Student: The target is TrbB, a thiol-disulfide isomerase for pilin assembly in the type-F conjugative transfer system of Enterobacterales.

Target sequence: MKCFLLALLLIGGVHASTWDDIAALDALKMQAAREKAKPVVARWFRLSNGRQVNLNHWKLVLFMQSACVYCQHFDPMLRQFSAESGLSVFPYSLDGQGDAAYPHALPVPPAVMAEFFQQGMPIATPTTFLVNVNTMETFPLMQGAVDRPGLVARLDDVFQMALNKGMK

Starting minibinder: MTKEEIEEEFLKMAKVMFKILLKSKLGKNASKEEINKFIDSLDEEEFYKLHEGGSEELIEAFKEWLKEQ

Here is the predicted structure of the unmutated complex.
Amino acid sequence: MKCFLLALLLIGGVHASTWDDIAALDALKMQAAREKAKPVVARWFRLSNGRQVNLNHWKLVLFMQSACVYCQHFDPMLRQFSAESGLSVFPYSLDGQGDAAYPHALPVPPAVMAEFFQQGMPIATPTTFLVNVNTMETFPLMQGAVDRPGLVARLDDVFQMALNKGMK
Amino acid sequence: MTKEEIEEEFLKMAKVMFKILLKSKLGKNASKEEINKFIDSLDEEEFYKLHEGGSEELIEAFKEWLKEQ
Repeated sequence: MKCFLLALLLIGGVHASTWDDIAALDALKMQAAREKAKPVVARWFRLSNGRQVNLNHWKLVLFMQSACVYCQHFDPMLRQFSAESGLSVFPYSLDGQGDAAYPHALPVPPAVMAEFFQQGMPIATPTTFLVNVNTMETFPLMQGAVDRPGLVARLDDVFQMALNKGMK
Repeated sequence: MTKEEIEEEFLKMAKVMFKILLKSKLGKNASKEEINKFIDSLDEEEFYKLHEGGSEELIEAFKEWLKEQ
């Protein structure tokens, strides 16, 4: 692809022609494919029992609201923890608005709301779940705000339970 | 990350949520392989249309897709 891009650049000032357009499109496709094919670096999270989980297999689902005072303290800590650990966070907003930590939070769809809260779990924010993207299993993590040591302790407990069930 | 990369990552994450919904609602009546194939076959517009709907619409779309396989 770099040689193909260099050939396009050597043509210099080229206006669109049929074969030049095809070559340029092919070069762009190859570069985009190469960038998307970058290897995924494993993000290991070490547990208190000496075992580890690959965080690439997991997502933390956050239910938040922009008007939630507890979220205003919890969400920035969670964002920083996510950036440092590599645990992906997927934010859903019950009021349809993001916050400073998660400005792009999606409005929670009715189907997601019903699935995650239907079994007698109170509707509250912040609420967090862990999900395994390979097994499609979900694990309640916590309801309410917690500090970073509390988050780490709870992740440790839930990941140990998941590993005991044979997940990775 | 670029704006396009952020949006693509959100789409991937939202697709995972809907795979979980299908598995939860259908249990043994749907394999993970069928669920993955269905959800991953949706382009962005098709997926976000389903994302805004309810569980019944999602389940119906999956069952109709299965008939075509």

Tutor: Every structure and binding outcome here is computed rather than measured.

Student: Is binding lost with K32D?

Tutor: Yes, predicted binding declines sharply. The binder's Lys32, in its second helix, lies against the target's Thr135 and Met136. Aspartate, probably too short for this loop, makes no lasting contact. The binder shifts, and its Ile35 also leaves Met136.

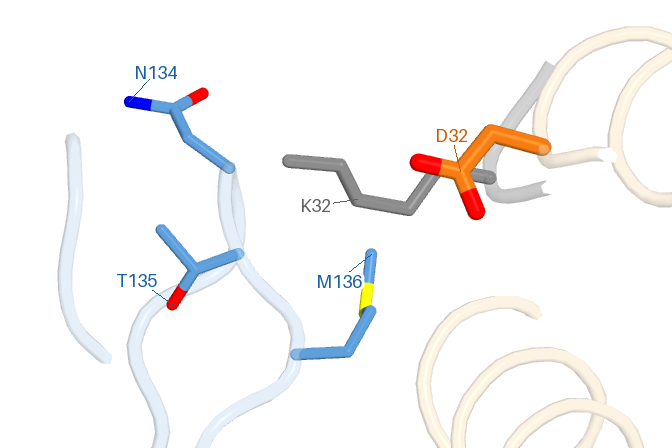
K32D near the target's Asn134, Thr135 and Met136, with the old side chain gray, the new one orange and target residues blue. Each close-up shows one of several predicted models, with close polar atoms joined by dashes; the text follows the consensus of the predictions, so the two can differ.

Student: Is M17F+H51M a gain, a loss or neutral?

Tutor: A large predicted loss. The binder's Met17, in the first helix, fills a hydrophobic patch formed by the target's Val61, Phe90, Tyr92 and Phe116, while its His51 hydrogen-bonds to Tyr92. The variant has no reliable pose. A crowding ring or the missing hydrogen bond could be responsible.

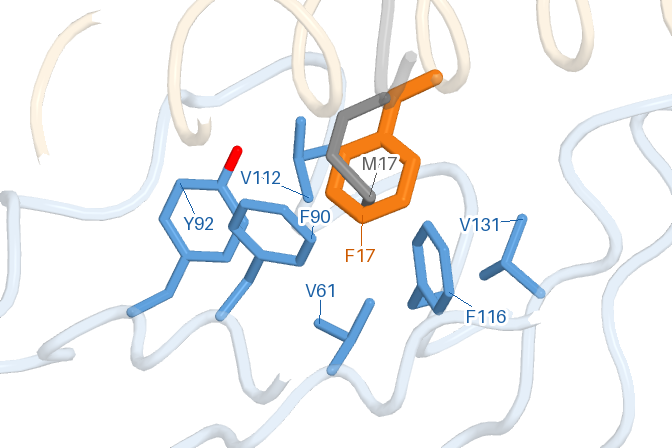
M17F among the target's Val61, Phe90, Tyr92 and Phe116.

Student: Where does E8R+L21G land relative to the best design so far?

Tutor: Far below it in the predictions, with no dependable placement. The binder's Glu8 pairs with the target's Lys36, which arginine would likely repel. Its Leu21 covers the target's Ala111, Val112 and Glu115, whereas glycine has no side chain and weakens helices. Either mutation could explain this.

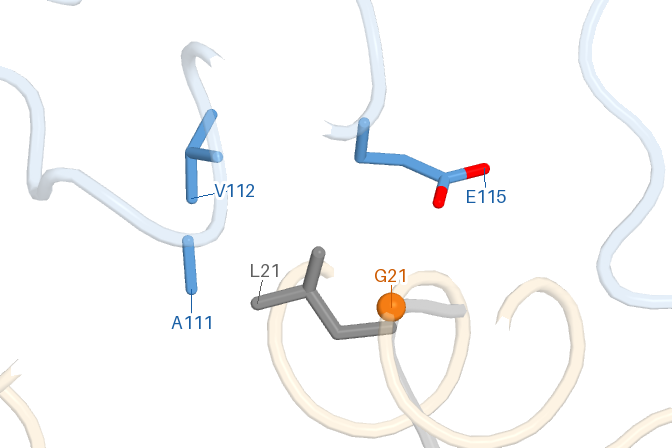
L21G beside the target's Ala111, Val112 and Glu115.

Student: Is K25R better, worse or the same?

Tutor: Worse, as modelled. The binder's Lys25 only grazes the target's Glu115. Arginine keeps the positive charge but holds no contact, and the binder moves. So small a contact does not readily explain the decline.

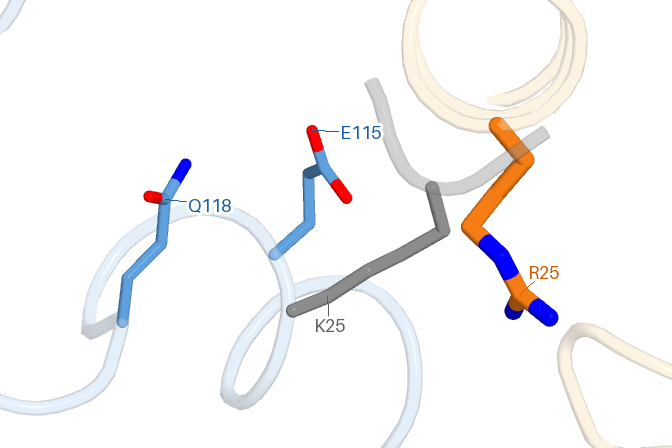
K25R near the target's Glu115 and Gln118.

Student: Weaker or stronger with M17V?

Tutor: Predicted stronger, so it becomes the best design so far. Valine keeps the target's Phe90, Tyr92 and Phe116 and trades Val61 for Val112. The binder resettles, bringing its Ala14 onto the target's Phe90 and its Met13 onto the target's Ser88. A compact side chain may let the helix sit more snugly.

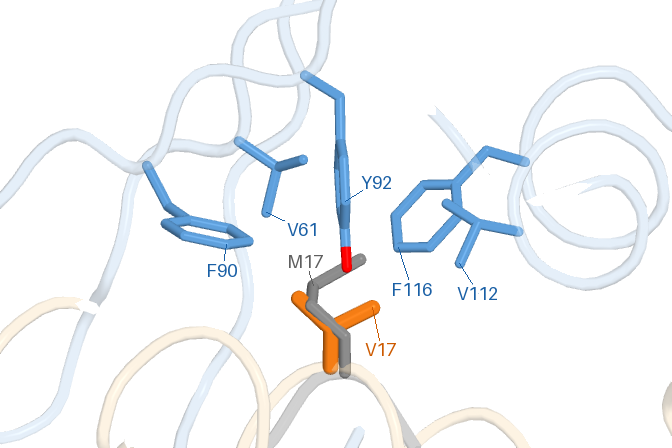
M17V with the target's Val61, Phe90, Tyr92, Val112 and Phe116.

Student: Does F10Q+V16I help or hurt?

Tutor: It helps predicted binding, and both mutations carry forward. The binder's Phe10 rests on the target's Phe90 and His104. Glutamine keeps Phe90, reaches Leu106 and hydrogen-bonds to the His104 backbone. The binder's Ile16 touches the target's Val133, as valine does, and its Ile6 now meets His104. The hydrogen bond is a plausible contributor, but neither mutation is tested alone.

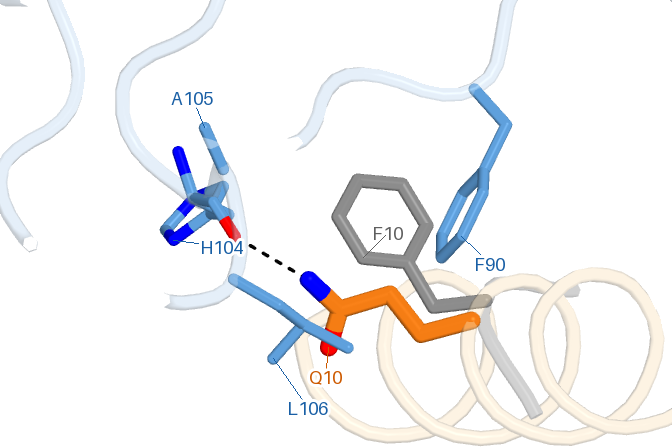
F10Q beside the target's Phe90, His104 and Leu106.

Student: Does Q10N cost any binding?

Tutor: No, predicted binding is about preserved, and Gln10 stays. The shorter asparagine loses the target's Phe90 but retains Leu106 and the bond to the His104 backbone. Either amide seems to suit this loop.

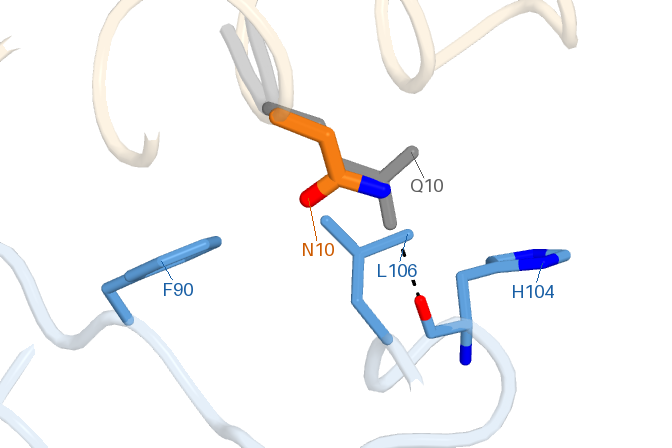
Q10N with the target's Phe90, His104 and Leu106.

Student: How would you label Q10P: gain, loss or neutral?

Tutor: A predicted loss. Proline cannot donate glutamine's hydrogen bond and only brushes the target's Phe90, while the binder's Ile6 comes away from the target's His104. It may also distort the helix.

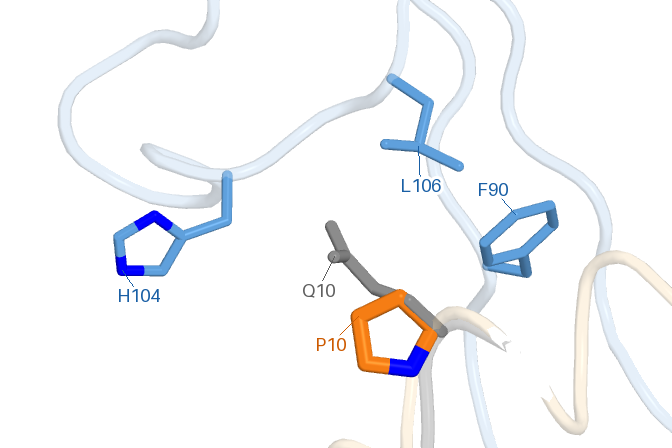
Q10P near the target's Phe90, His104 and Leu106.

Student: Where does M13N+I20V land?

Tutor: Roughly on par in the predictions, so neither is kept. Like methionine, the binder's Asn13 lies against the target's Lys59 and Phe90, and it adds a hydrogen bond to Lys59. Shortening the binder's Ile20 to valine keeps the target's Met136 but gives up Val131 and Thr138. These effects might cancel, or both might be small.

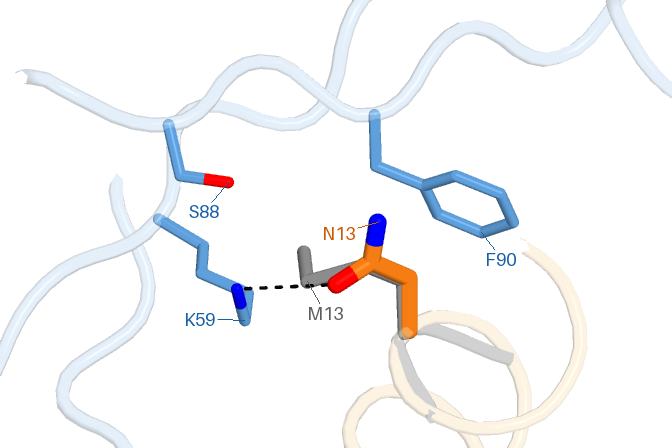
M13N beside the target's Lys59, Ser88 and Phe90.

Student: Is L21K+I35T better, worse or the same?

Tutor: Much worse, as computed. Unlike leucine, the binder's Lys21 touches only the target's Glu115, abandoning Ala111 and Val112. Threonine loses the binder's Ile35 contact with the target's Met136. The pose changes, breaking the hydrogen bond from the binder's Gln10. Lost hydrophobic packing at either position may be the cause.

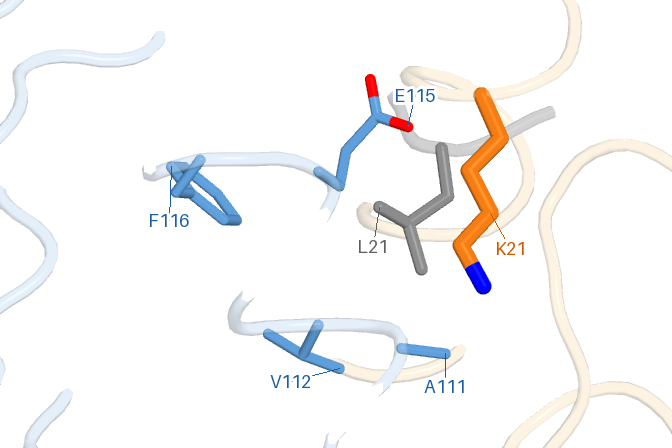
L21K near the target's Ala111, Val112 and Glu115.

Student: Weaker or stronger with A14D+V17W?

Tutor: Predicted far weaker, with no trustworthy pose. The binder's Ala14 and Val17 both sit against the target's Phe90. Aspartate would press a charge onto that ring, and tryptophan may overfill the patch that valine fits. Their effects cannot be separated.

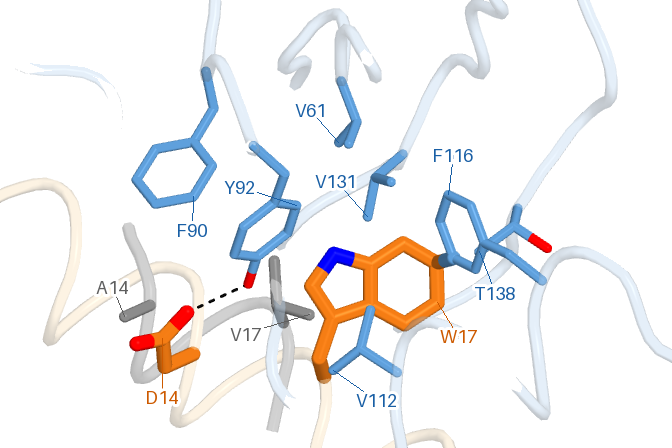
V17W and A14D with the target's Phe90, Tyr92, Val112 and Phe116.

Student: Does Q10F+V17L help or hurt?

Tutor: It hurts predicted binding greatly. The binder's Phe10 touches the target's Phe90, His104 and Leu106, but without glutamine's hydrogen bond. Its Leu17 gains the target's Val61 while losing Val112 and Phe116, and its Ala14 lifts off Phe90. This may partly undo both earlier gains, so hydrophobicity alone seems insufficient.

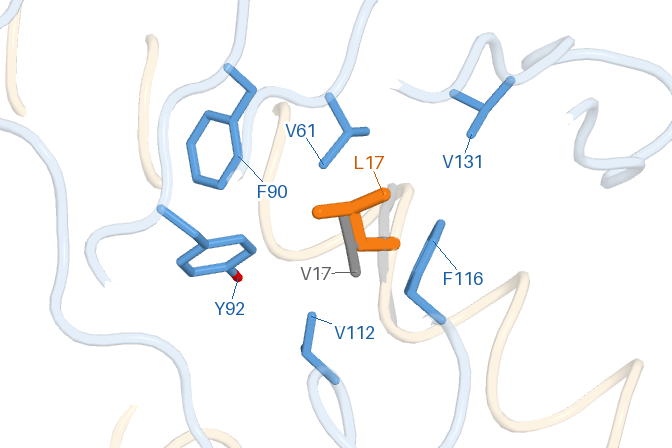
V17L among the target's Val61, Phe90, Tyr92, Val112 and Phe116.

Student: Is binding lost with M13N alone?

Tutor: No, it is predicted to hold about level, and Met13 stays. Asparagine again keeps the target's Lys59 and Phe90 and hydrogen-bonds to Lys59, so an added bond need not bring a gain. This also suggests that I20V costs little in the earlier pair.

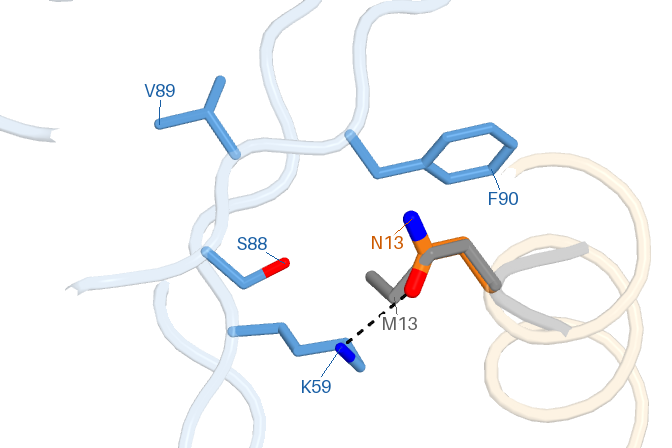
M13N with the target's Lys59, Ser88, Val89 and Phe90.

Student: Gain, loss or neutral for K23G?

Tutor: A loss in the model. The binder's Lys23 leans on the target's Met136, and glycine cannot. The binder's Lys32 and Ile35 lose Met136 too, suggesting that these side chains enclose it together, though glycine may also loosen the helix.

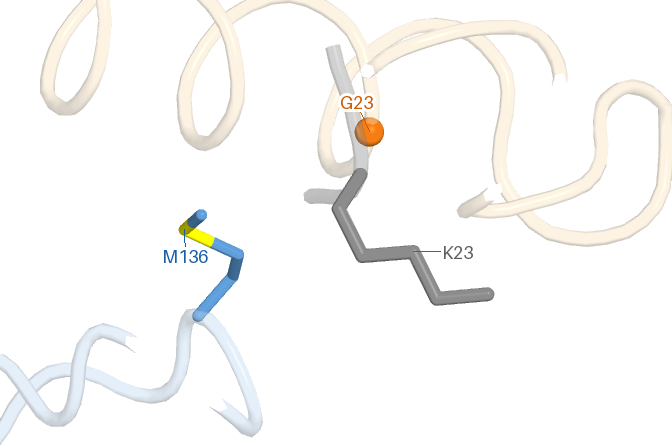
K23G beside the target's Met136.

Student: Where does F18W land against the best design so far?

Tutor: Below it, by prediction. At binder position 18, phenylalanine and tryptophan both rest on the target's Pro109 and Val112, so the contacts do not explain the drop. The larger ring may fit less comfortably.

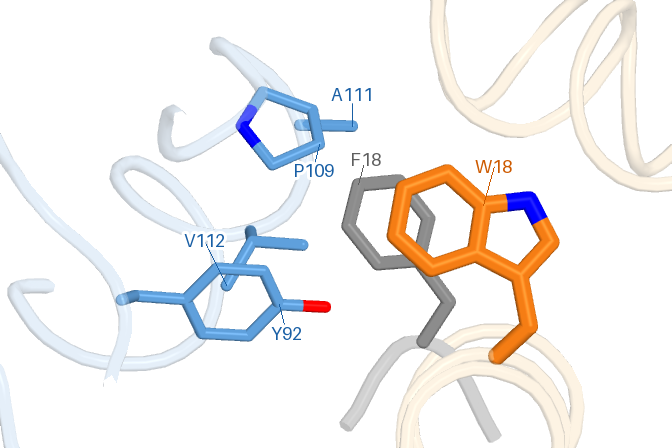
F18W near the target's Tyr92, Pro109 and Val112.

Student: Is I20N+G53L better, worse or the same?

Tutor: About the same, as predicted, so neither is adopted. The binder's Asn20 keeps the target's Val131 and Met136, exchanging Thr138 for a hydrogen bond to the Glu137 backbone, which may offset lost packing. At binder loop position 53, leucine merely skims the target's Pro110 and Ala111, as glycine does.

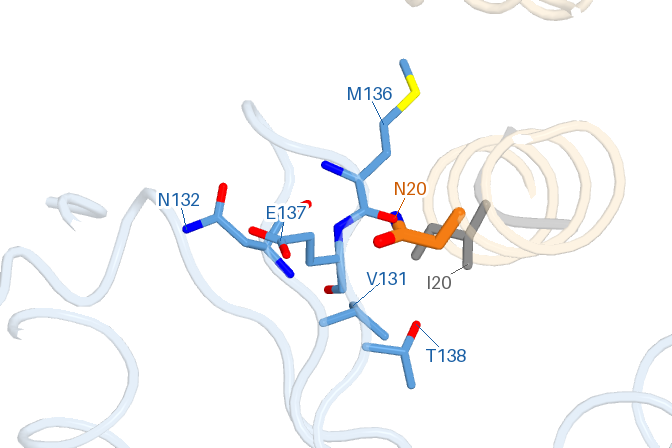
I20N among the target's Val131, Met136, Glu137 and Thr138.

Student: Which design is best overall?

Tutor: The one carrying F10Q+V16I+M17V. Its predicted binding is far better than the starting design's, and its interface is modelled with confidence.

Final sequence: MTKEEIEEEQLKMAKIVFKILLKSKLGKNASKEEINKFIDSLDEEEFYKLHEGGSEELIEAFKEWLKEQ

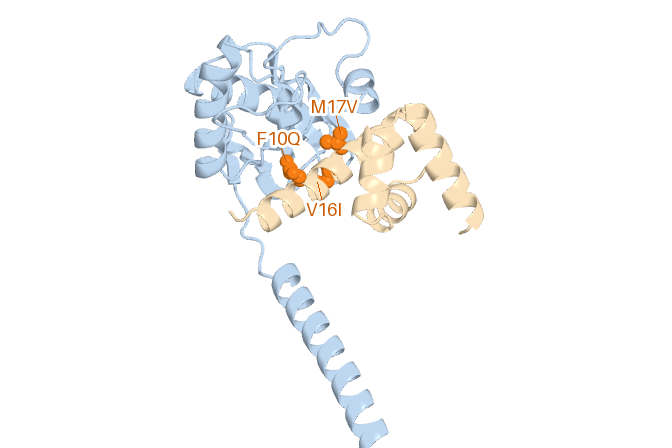
The final complex, with the target pale blue, the binder pale orange and side chains that differ from the start as orange spheres.

Student: What does this target want from a binder?

Tutor: The predictions favor a helix laid across the target's Phe90, Tyr92, Val112 and Phe116, with compact valine at binder position 17, alanine at 14, phenylalanine at 18 and leucine at 21. At 10, they favor an amide that bonds to the target's His104 backbone, with Ile16 against the target's Val133 in the best design. The binder's Lys23, Lys32 and Ile35 gather around the target's Met136, while its Ser24 and His51 hydrogen-bond to the target's Glu115 and Tyr92. Binder positions 13 and 20 appear more forgiving, even of asparagine.

The predictions disfavor proline at 10, tryptophan at 18, glycine at 23, arginine at 25 and aspartate at 32. Bulkier replacements for Val17, a charge at 14, and glycine or lysine at 21 also look risky, though that evidence comes only from paired mutations.